What a nanobody needs to bind an alphaproteobacterial peptidylprolyl isomerase

Target isomerase: MKARFQTECGEFEIRLFLKEAPRTAGYFRDLISKGALDGSFFFRIVGSENASMRKENPIEVIQGGLREEDAQPVAPIAHEPTSQTGLSHKKWTLSTARHGAGETFGSFFICMRDEPELDYGGKRHPDGLGFAAFGEVVSGFETVNRIYERREAEEFLKNQIVITRCALV

Starting nanobody: QVQLQESGGGLVQAGGSLRLSCAVSGITVSYAEIYWYRQAPGKQRELVAIIYSDGYTEYADSAKGRFTISRDNTKNTVYLQMDNLKPEDTAVYYCNARSYRGEYWGQGTQVTVSS

The site is mostly loops. It includes the target's Ser52 to Glu56 stretch, acidic Glu68, aromatic Phe43, His99 and Phe105, the segment from Lys123 to Pro126, and Glu154 to Phe156. At the start, the binder's CDR1 lies against target Glu68 and His99, CDR2 against Met53 and Arg54, and CDR3 against Phe43, Glu68 and Phe156.

All structures and binding changes here are a computational model's predictions, not observations. Numbering is sequential along each chain and follows no antibody scheme. Every substitution is in the binder and is made on the running best, initially the starting nanobody.

Round 1. With Y31R, predicted binding weakens. The binder's Tyr31, in CDR1, rests against target Glu68, His99 and Phe105. The arginine variant has no reliable pose, so its contacts are unknown. In this background, a positive charge near Glu68 apparently does not repay the loss of the ring.

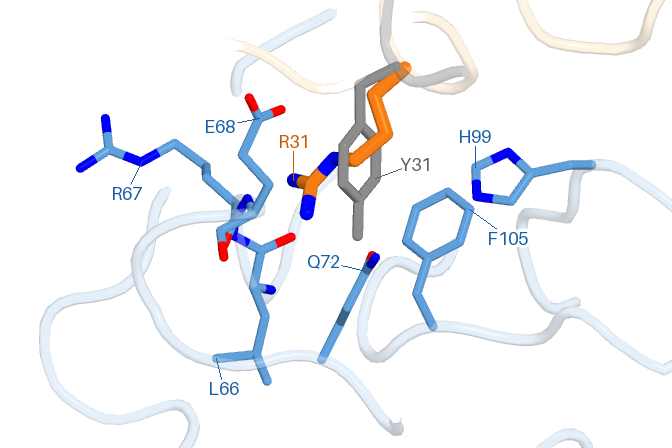
Y31R overlaid on the earlier pose near target Glu68, His99 and Phe105, with the old side chain gray, the new one orange and target residues blue. Each close-up shows one of several predicted models, with close polar atoms joined by dashes; the text follows the consensus of the predictions, so the two can differ.

Round 2. The I50W variant's predicted engagement with the target likely fades. The binder's Ile50, in CDR2, makes a hydrophobic contact with target Met53. The model cannot place the variant with confidence, perhaps because tryptophan is too bulky here.

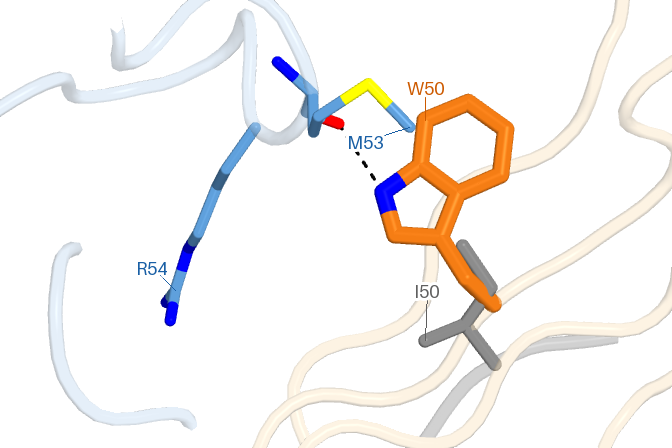
I50W beside target Met53 and Arg54.

Round 3. With T28L+S30R+Y56V in place, the modelled binder appears to underperform the running best. In CDR1, Thr28 and Ser30 make backbone hydrogen bonds to target Glu68 and His99 respectively, while CDR2's Tyr56 leans on target Arg54. No dependable pose emerges, and the three substitutions cannot be judged separately.

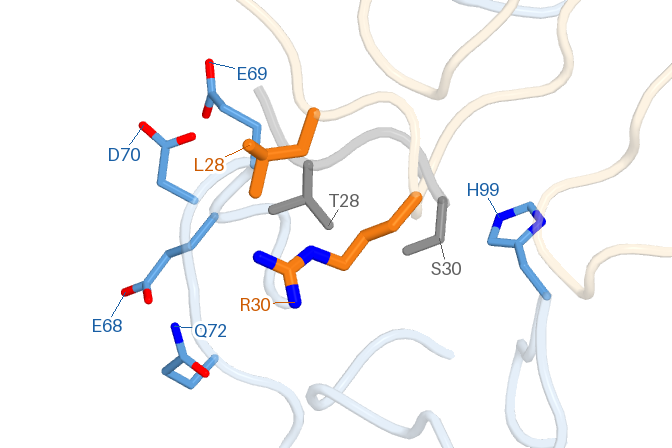
T28L and S30R near target Glu68, Gln72 and His99.

Round 4. Our model estimates that I27K+I50A+E58W leaves binding about the same. The binder's Lys27 and Ala50 lose the contacts their isoleucines made with target Glu68 and Met53, and Thr28 loses its backbone hydrogen bond to Glu68. CDR2's Trp58 now packs against Met53, which Glu58 only grazed. Gains and losses may cancel, and the variant is not kept.

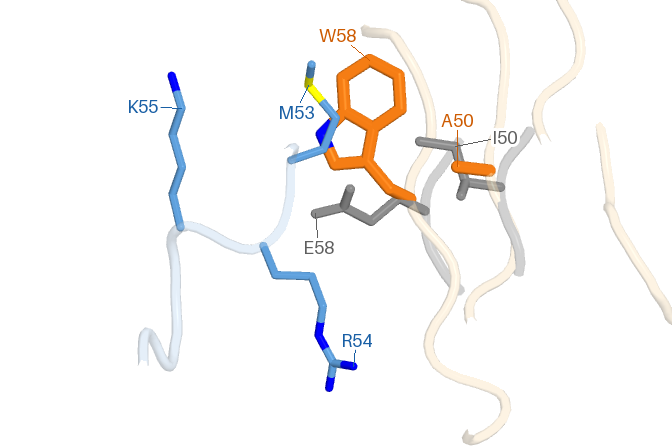
E58W and I50A beside target Met53, Arg54 and Lys55.

Round 5. The Y100V change seems to hurt predicted binding. The binder's Tyr100, in CDR3, touches target Phe43, Arg67, Glu68, Glu69 and Phe156, and hydrogen-bonds to Glu69. The variant's pose is uncertain, but valine is probably too short to span this surface and has no polar tip.

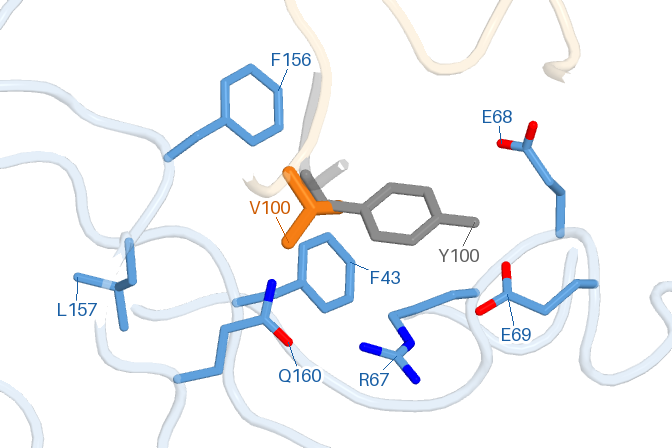
Y100V overlaid on the earlier pose near target Phe43, Glu69 and Phe156.

Round 6. With Y31D, computed binding weakens, and no trustworthy pose results. Aspartate would give up the tyrosine's reach toward target His99 and Phe105 while bringing a negative charge near Glu68. Either could be costly.

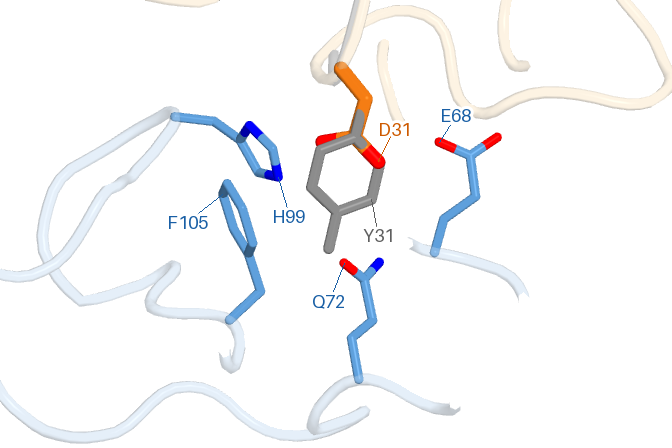
Y31D overlaid on the earlier pose near target Glu68, His99 and Phe105.

Round 7. The E33Q variant's predicted engagement likely intensifies. The binder's Glu33, in CDR1, packs against target Phe156 but sits close to the similarly charged Glu155. Glutamine keeps the packing and hydrogen-bonds to Glu155, and binder Asp54 gains contact with target His125. An amide of nearly the same shape seems to turn repulsion into attraction. This variant becomes the running best.

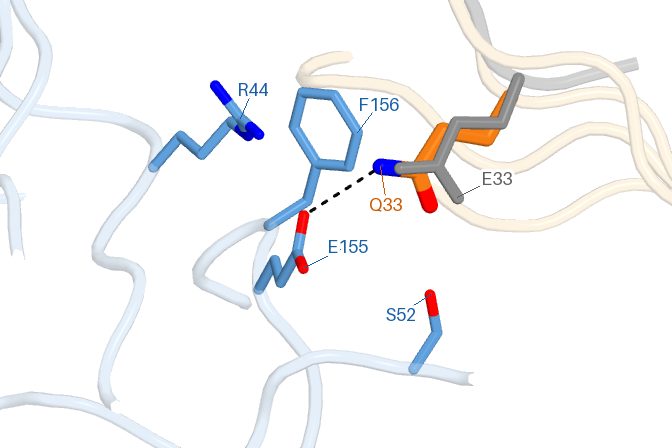
E33Q beside target Glu155 and Phe156.

Round 8. With Y52D in place, the binder is predicted to outbind the running best by a wide margin. Its Tyr52, in CDR2, lies against target Arg54 and hydrogen-bonds to that residue's backbone and to target Ser52. Aspartate trades those bonds for a salt bridge with Arg54, packing against both it and Met53. Binder Gln33 also reaches Met53. Charge pairing on this basic part of the target is the likely benefit, and Y52D is carried forward.

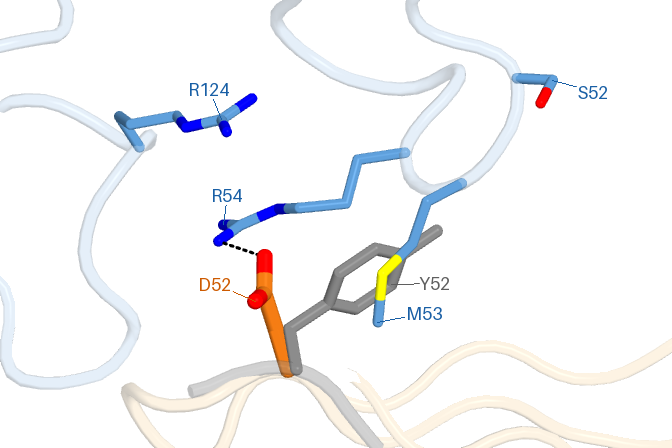
Y52D among target Ser52, Met53, Arg54 and Arg124.

Round 9. Our model estimates that I50Y makes little difference to binding. Tyrosine packs against target Met53 as isoleucine did, and binder Tyr56 gains hydrogen bonds to the backbone of target Lys55 and Glu56. However, binder Gln33 and Asp52 lose packing on the same loop. Contacts seem merely redistributed, and Ile50 stays.

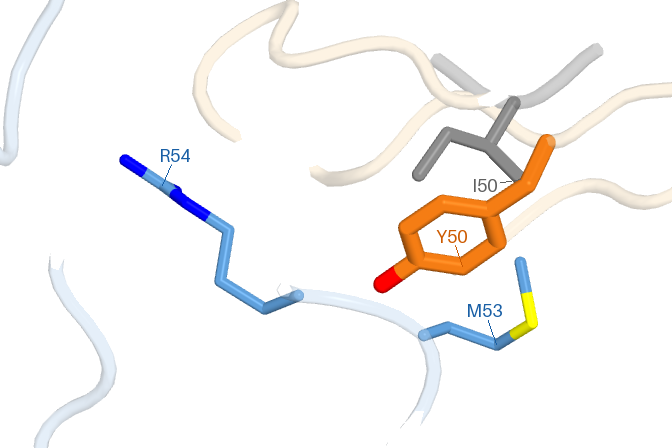
I50Y beside target Met53 and Arg54.

Round 10. The Y31R+Y56Q+Y100R change seems to help predicted binding. The binder's Arg31 keeps the packing on target His99 and Phe105, and adds hydrogen bonds to His99 and the Ala71 backbone. Gln56 leaves the tyrosine's partners, target Arg54 and Pro126, to hydrogen-bond with the backbone of Lys123 and Arg124. Arg100 keeps most of Tyr100's packing but bonds to the target's Leu66 backbone instead of Glu69.

Elsewhere, binder Asp52 gains a salt bridge with target Arg44, while Thr28 loses its bonds to Glu68. Long polar side chains seem suited to reaching exposed backbone, though no one substitution can take the credit. Y31R was unfavorable alone in round 1, so its effect may depend on its surroundings. All three are carried forward.

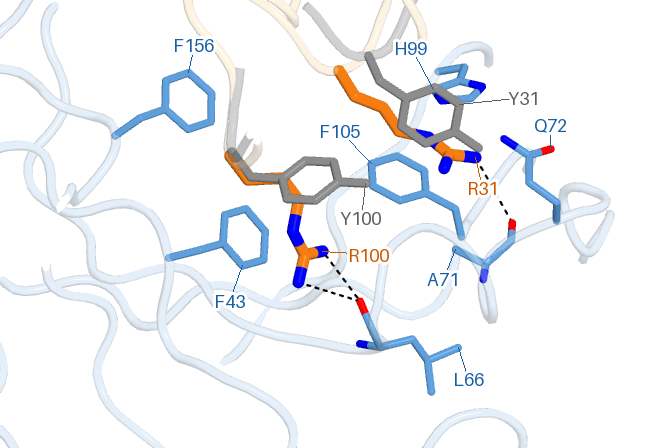
Y100R and Y31R among target Phe43, Leu66, Ala71, His99, Phe105 and Phe156.

Round 11. With I50Y on this new background, predicted binding weakens sharply. The binder's Ile50 now only brushes target Ser52 and Met53. Tyrosine presses against both and hydrogen-bonds to the Arg54 backbone, but binder Asp52 loses its Arg44 salt bridge and its Met53 contact. A ring tolerated in round 9 now appears to displace a more valuable interaction.

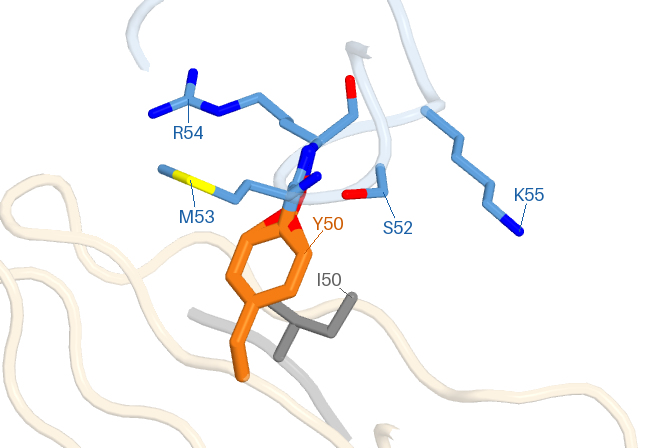
I50Y against target Ser52, Met53 and Arg54.

Round 12. The Q33E+D52Y+R100Y variant's predicted engagement likely fades steeply. These reversions restore the acid near target Glu155, remove the carboxylate that now pairs with target Arg44 and Arg124, and take away the arginine bonded to the Leu66 backbone. The pose is unresolved. The result agrees with rounds 7 and 8 but says little about position 100 alone.

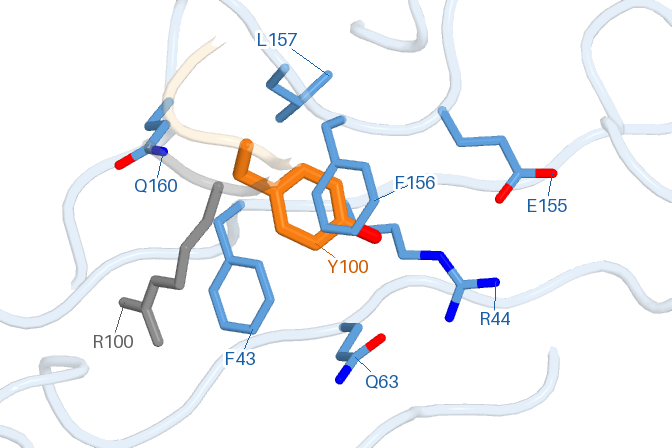
R100Y overlaid on the earlier pose near target Phe43, Phe156 and Gln160.

Round 13. With R98S+S99D+R101L in place, the modelled binder appears to fall far below the running best. In CDR3, Arg98 forms a salt bridge with target Glu154, Ser99 grazes Phe156, and Arg101 rests on Glu68. The variant cannot be placed reliably. Removing two positive charges and adding a negative one plausibly suits these acidic neighbors poorly.

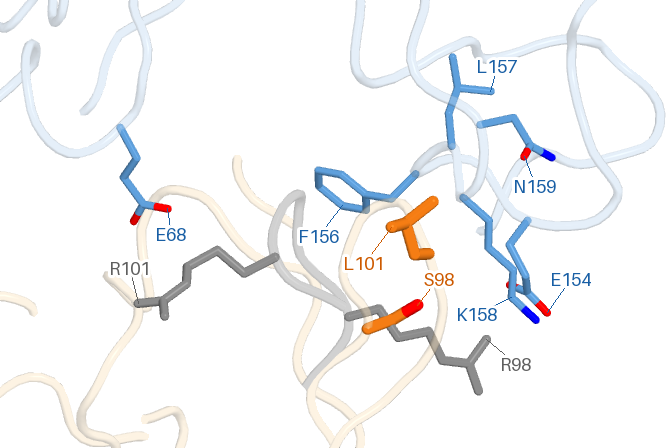
R101L and R98S overlaid on the earlier pose near target Glu68, Glu154 and Phe156.

Round 14. Our model estimates that Y35L+G55R+Q56G greatly diminishes binding. The binder's Tyr35 barely met target Ser52, and leucine makes no lasting contact. Arg55 adds packing on target His99 and Pro126, but Gly56 loses the glutamine's hydrogen bonds to the Lys123 and Arg124 backbone. Binder Arg100 also slips off target Arg67 and Phe156. These losses may outweigh the gains, which include a salt bridge from binder Arg31 to target Glu68, but the cause is not isolated.

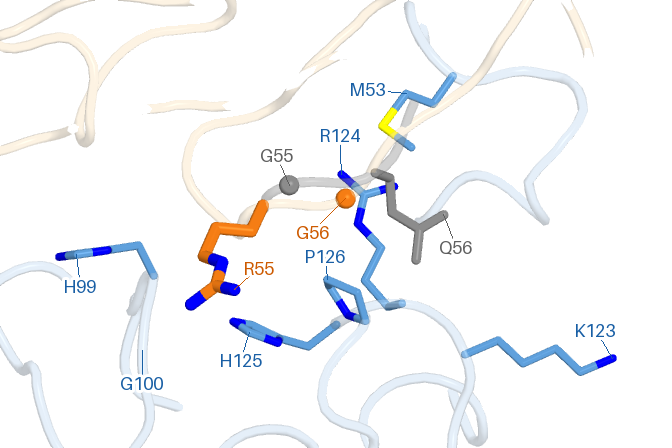
Q56G and G55R near target His99, Lys123, Arg124 and Pro126.

Round 15. The S53K change seems to hurt predicted binding badly. The binder's Ser53, in CDR2, only just touches target Arg44. With no credible pose, the reason is a guess: lysine may crowd the spot and repel the arginine that binder Asp52 pairs with.

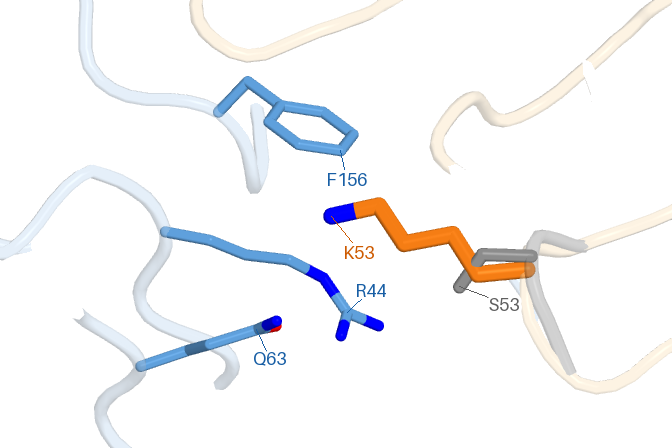
S53K overlaid on the earlier pose near target Arg44, Gln63 and Phe156.

Round 16. With R100K, computed binding weakens. Lysine keeps the contacts with target Phe43, Phe156 and the Leu66 backbone, and even gains a salt bridge with Glu69. It loses packing on Arg67 and Glu68, while binder Arg31 shifts its backbone partner from target Ala71 to Glu69. Charge alone seems insufficient, and arginine's broad, flat end may cover this surface better.

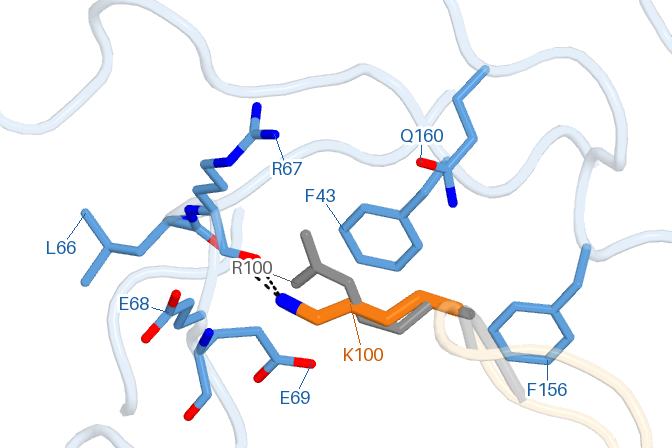
R100K among target Phe43, Leu66, Glu68, Glu69 and Phe156.

Round 17. The R31N+I50L+E58Y variant's predicted engagement likely fades markedly. Asparagine may be too short to bridge target Ala71, His99 and Phe105 as Arg31 does. Tyrosine replaces binder Glu58, which by now hydrogen-bonds to the backbone of target Arg54, Lys55 and Glu56. Ile50 has little contact to lose. No firm pose is found, so the blame cannot be divided.

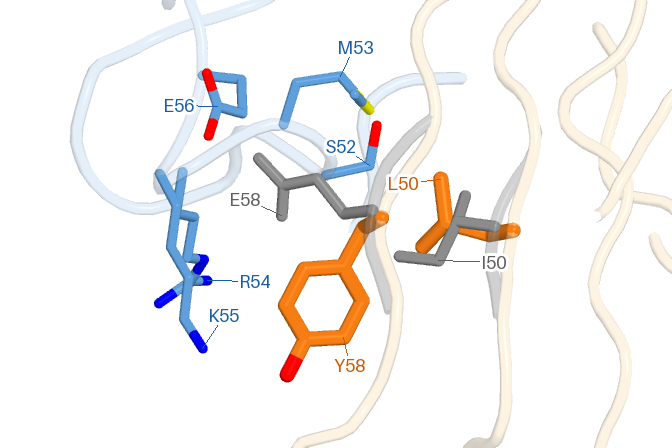
E58Y and I50L overlaid on the earlier pose along target Ser52 to Glu56.

Round 18. With G55S in place, the modelled binder appears to match the running best. In CDR2, serine settles against target Pro126, which glycine only skimmed, and binder Ile50 gains contact with target Met53. These small additions bring no clear predicted benefit, so Gly55 stays.

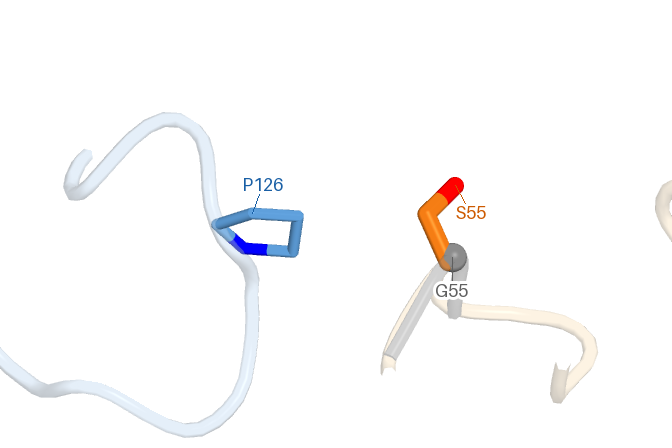
G55S beside target Pro126.

The overall best is the round 10 design, Y31R+E33Q+Y52D+Y56Q+Y100R. It has a confidently modelled interface and is predicted to bind far better than the starting nanobody.

Final nanobody: QVQLQESGGGLVQAGGSLRLSCAVSGITVSRAQIYWYRQAPGKQRELVAIIDSDGQTEYADSAKGRFTISRDNTKNTVYLQMDNLKPEDTAVYYCNARSRRGEYWGQGTQVTVSS

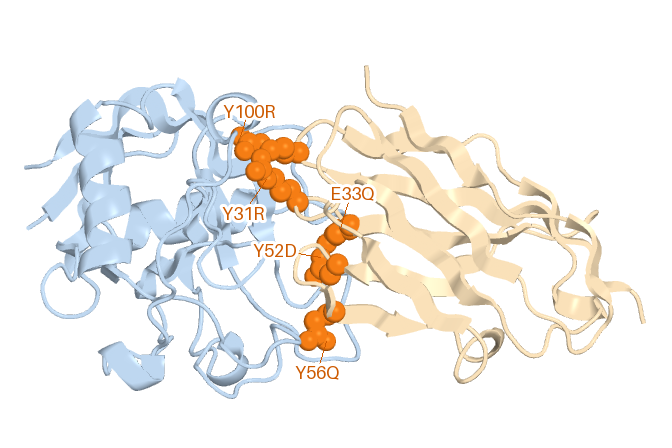
The final complex, with the target pale blue, the binder pale orange and side chains that differ from the start as orange spheres.

For this target, the predictions favor matching charge patch by patch. The best-isolated gains come from a neutral amide at binder position 33, facing target Glu155, and a small acid at 52, which ends up paired with target Arg44 and Arg124. Binder Asp54 also pairs with Arg124, while Arg98 and Arg101 face target Glu154 and Glu68.

The predictions also favor side chains that both pack and hydrogen-bond to target backbone. Binder Arg100 does this over target Phe43 and Phe156, and fares better than lysine. Binder Arg31, Gln56 and Glu58 do likewise, although their support comes only from combined substitutions.

They argue against an acid at binder position 31 or 33, valine at 100, lysine at 53, a large ring at 50 in the final arrangement, and making CDR3 more negative. Added contacts appear worthwhile only when the existing salt bridges and backbone hydrogen bonds survive them.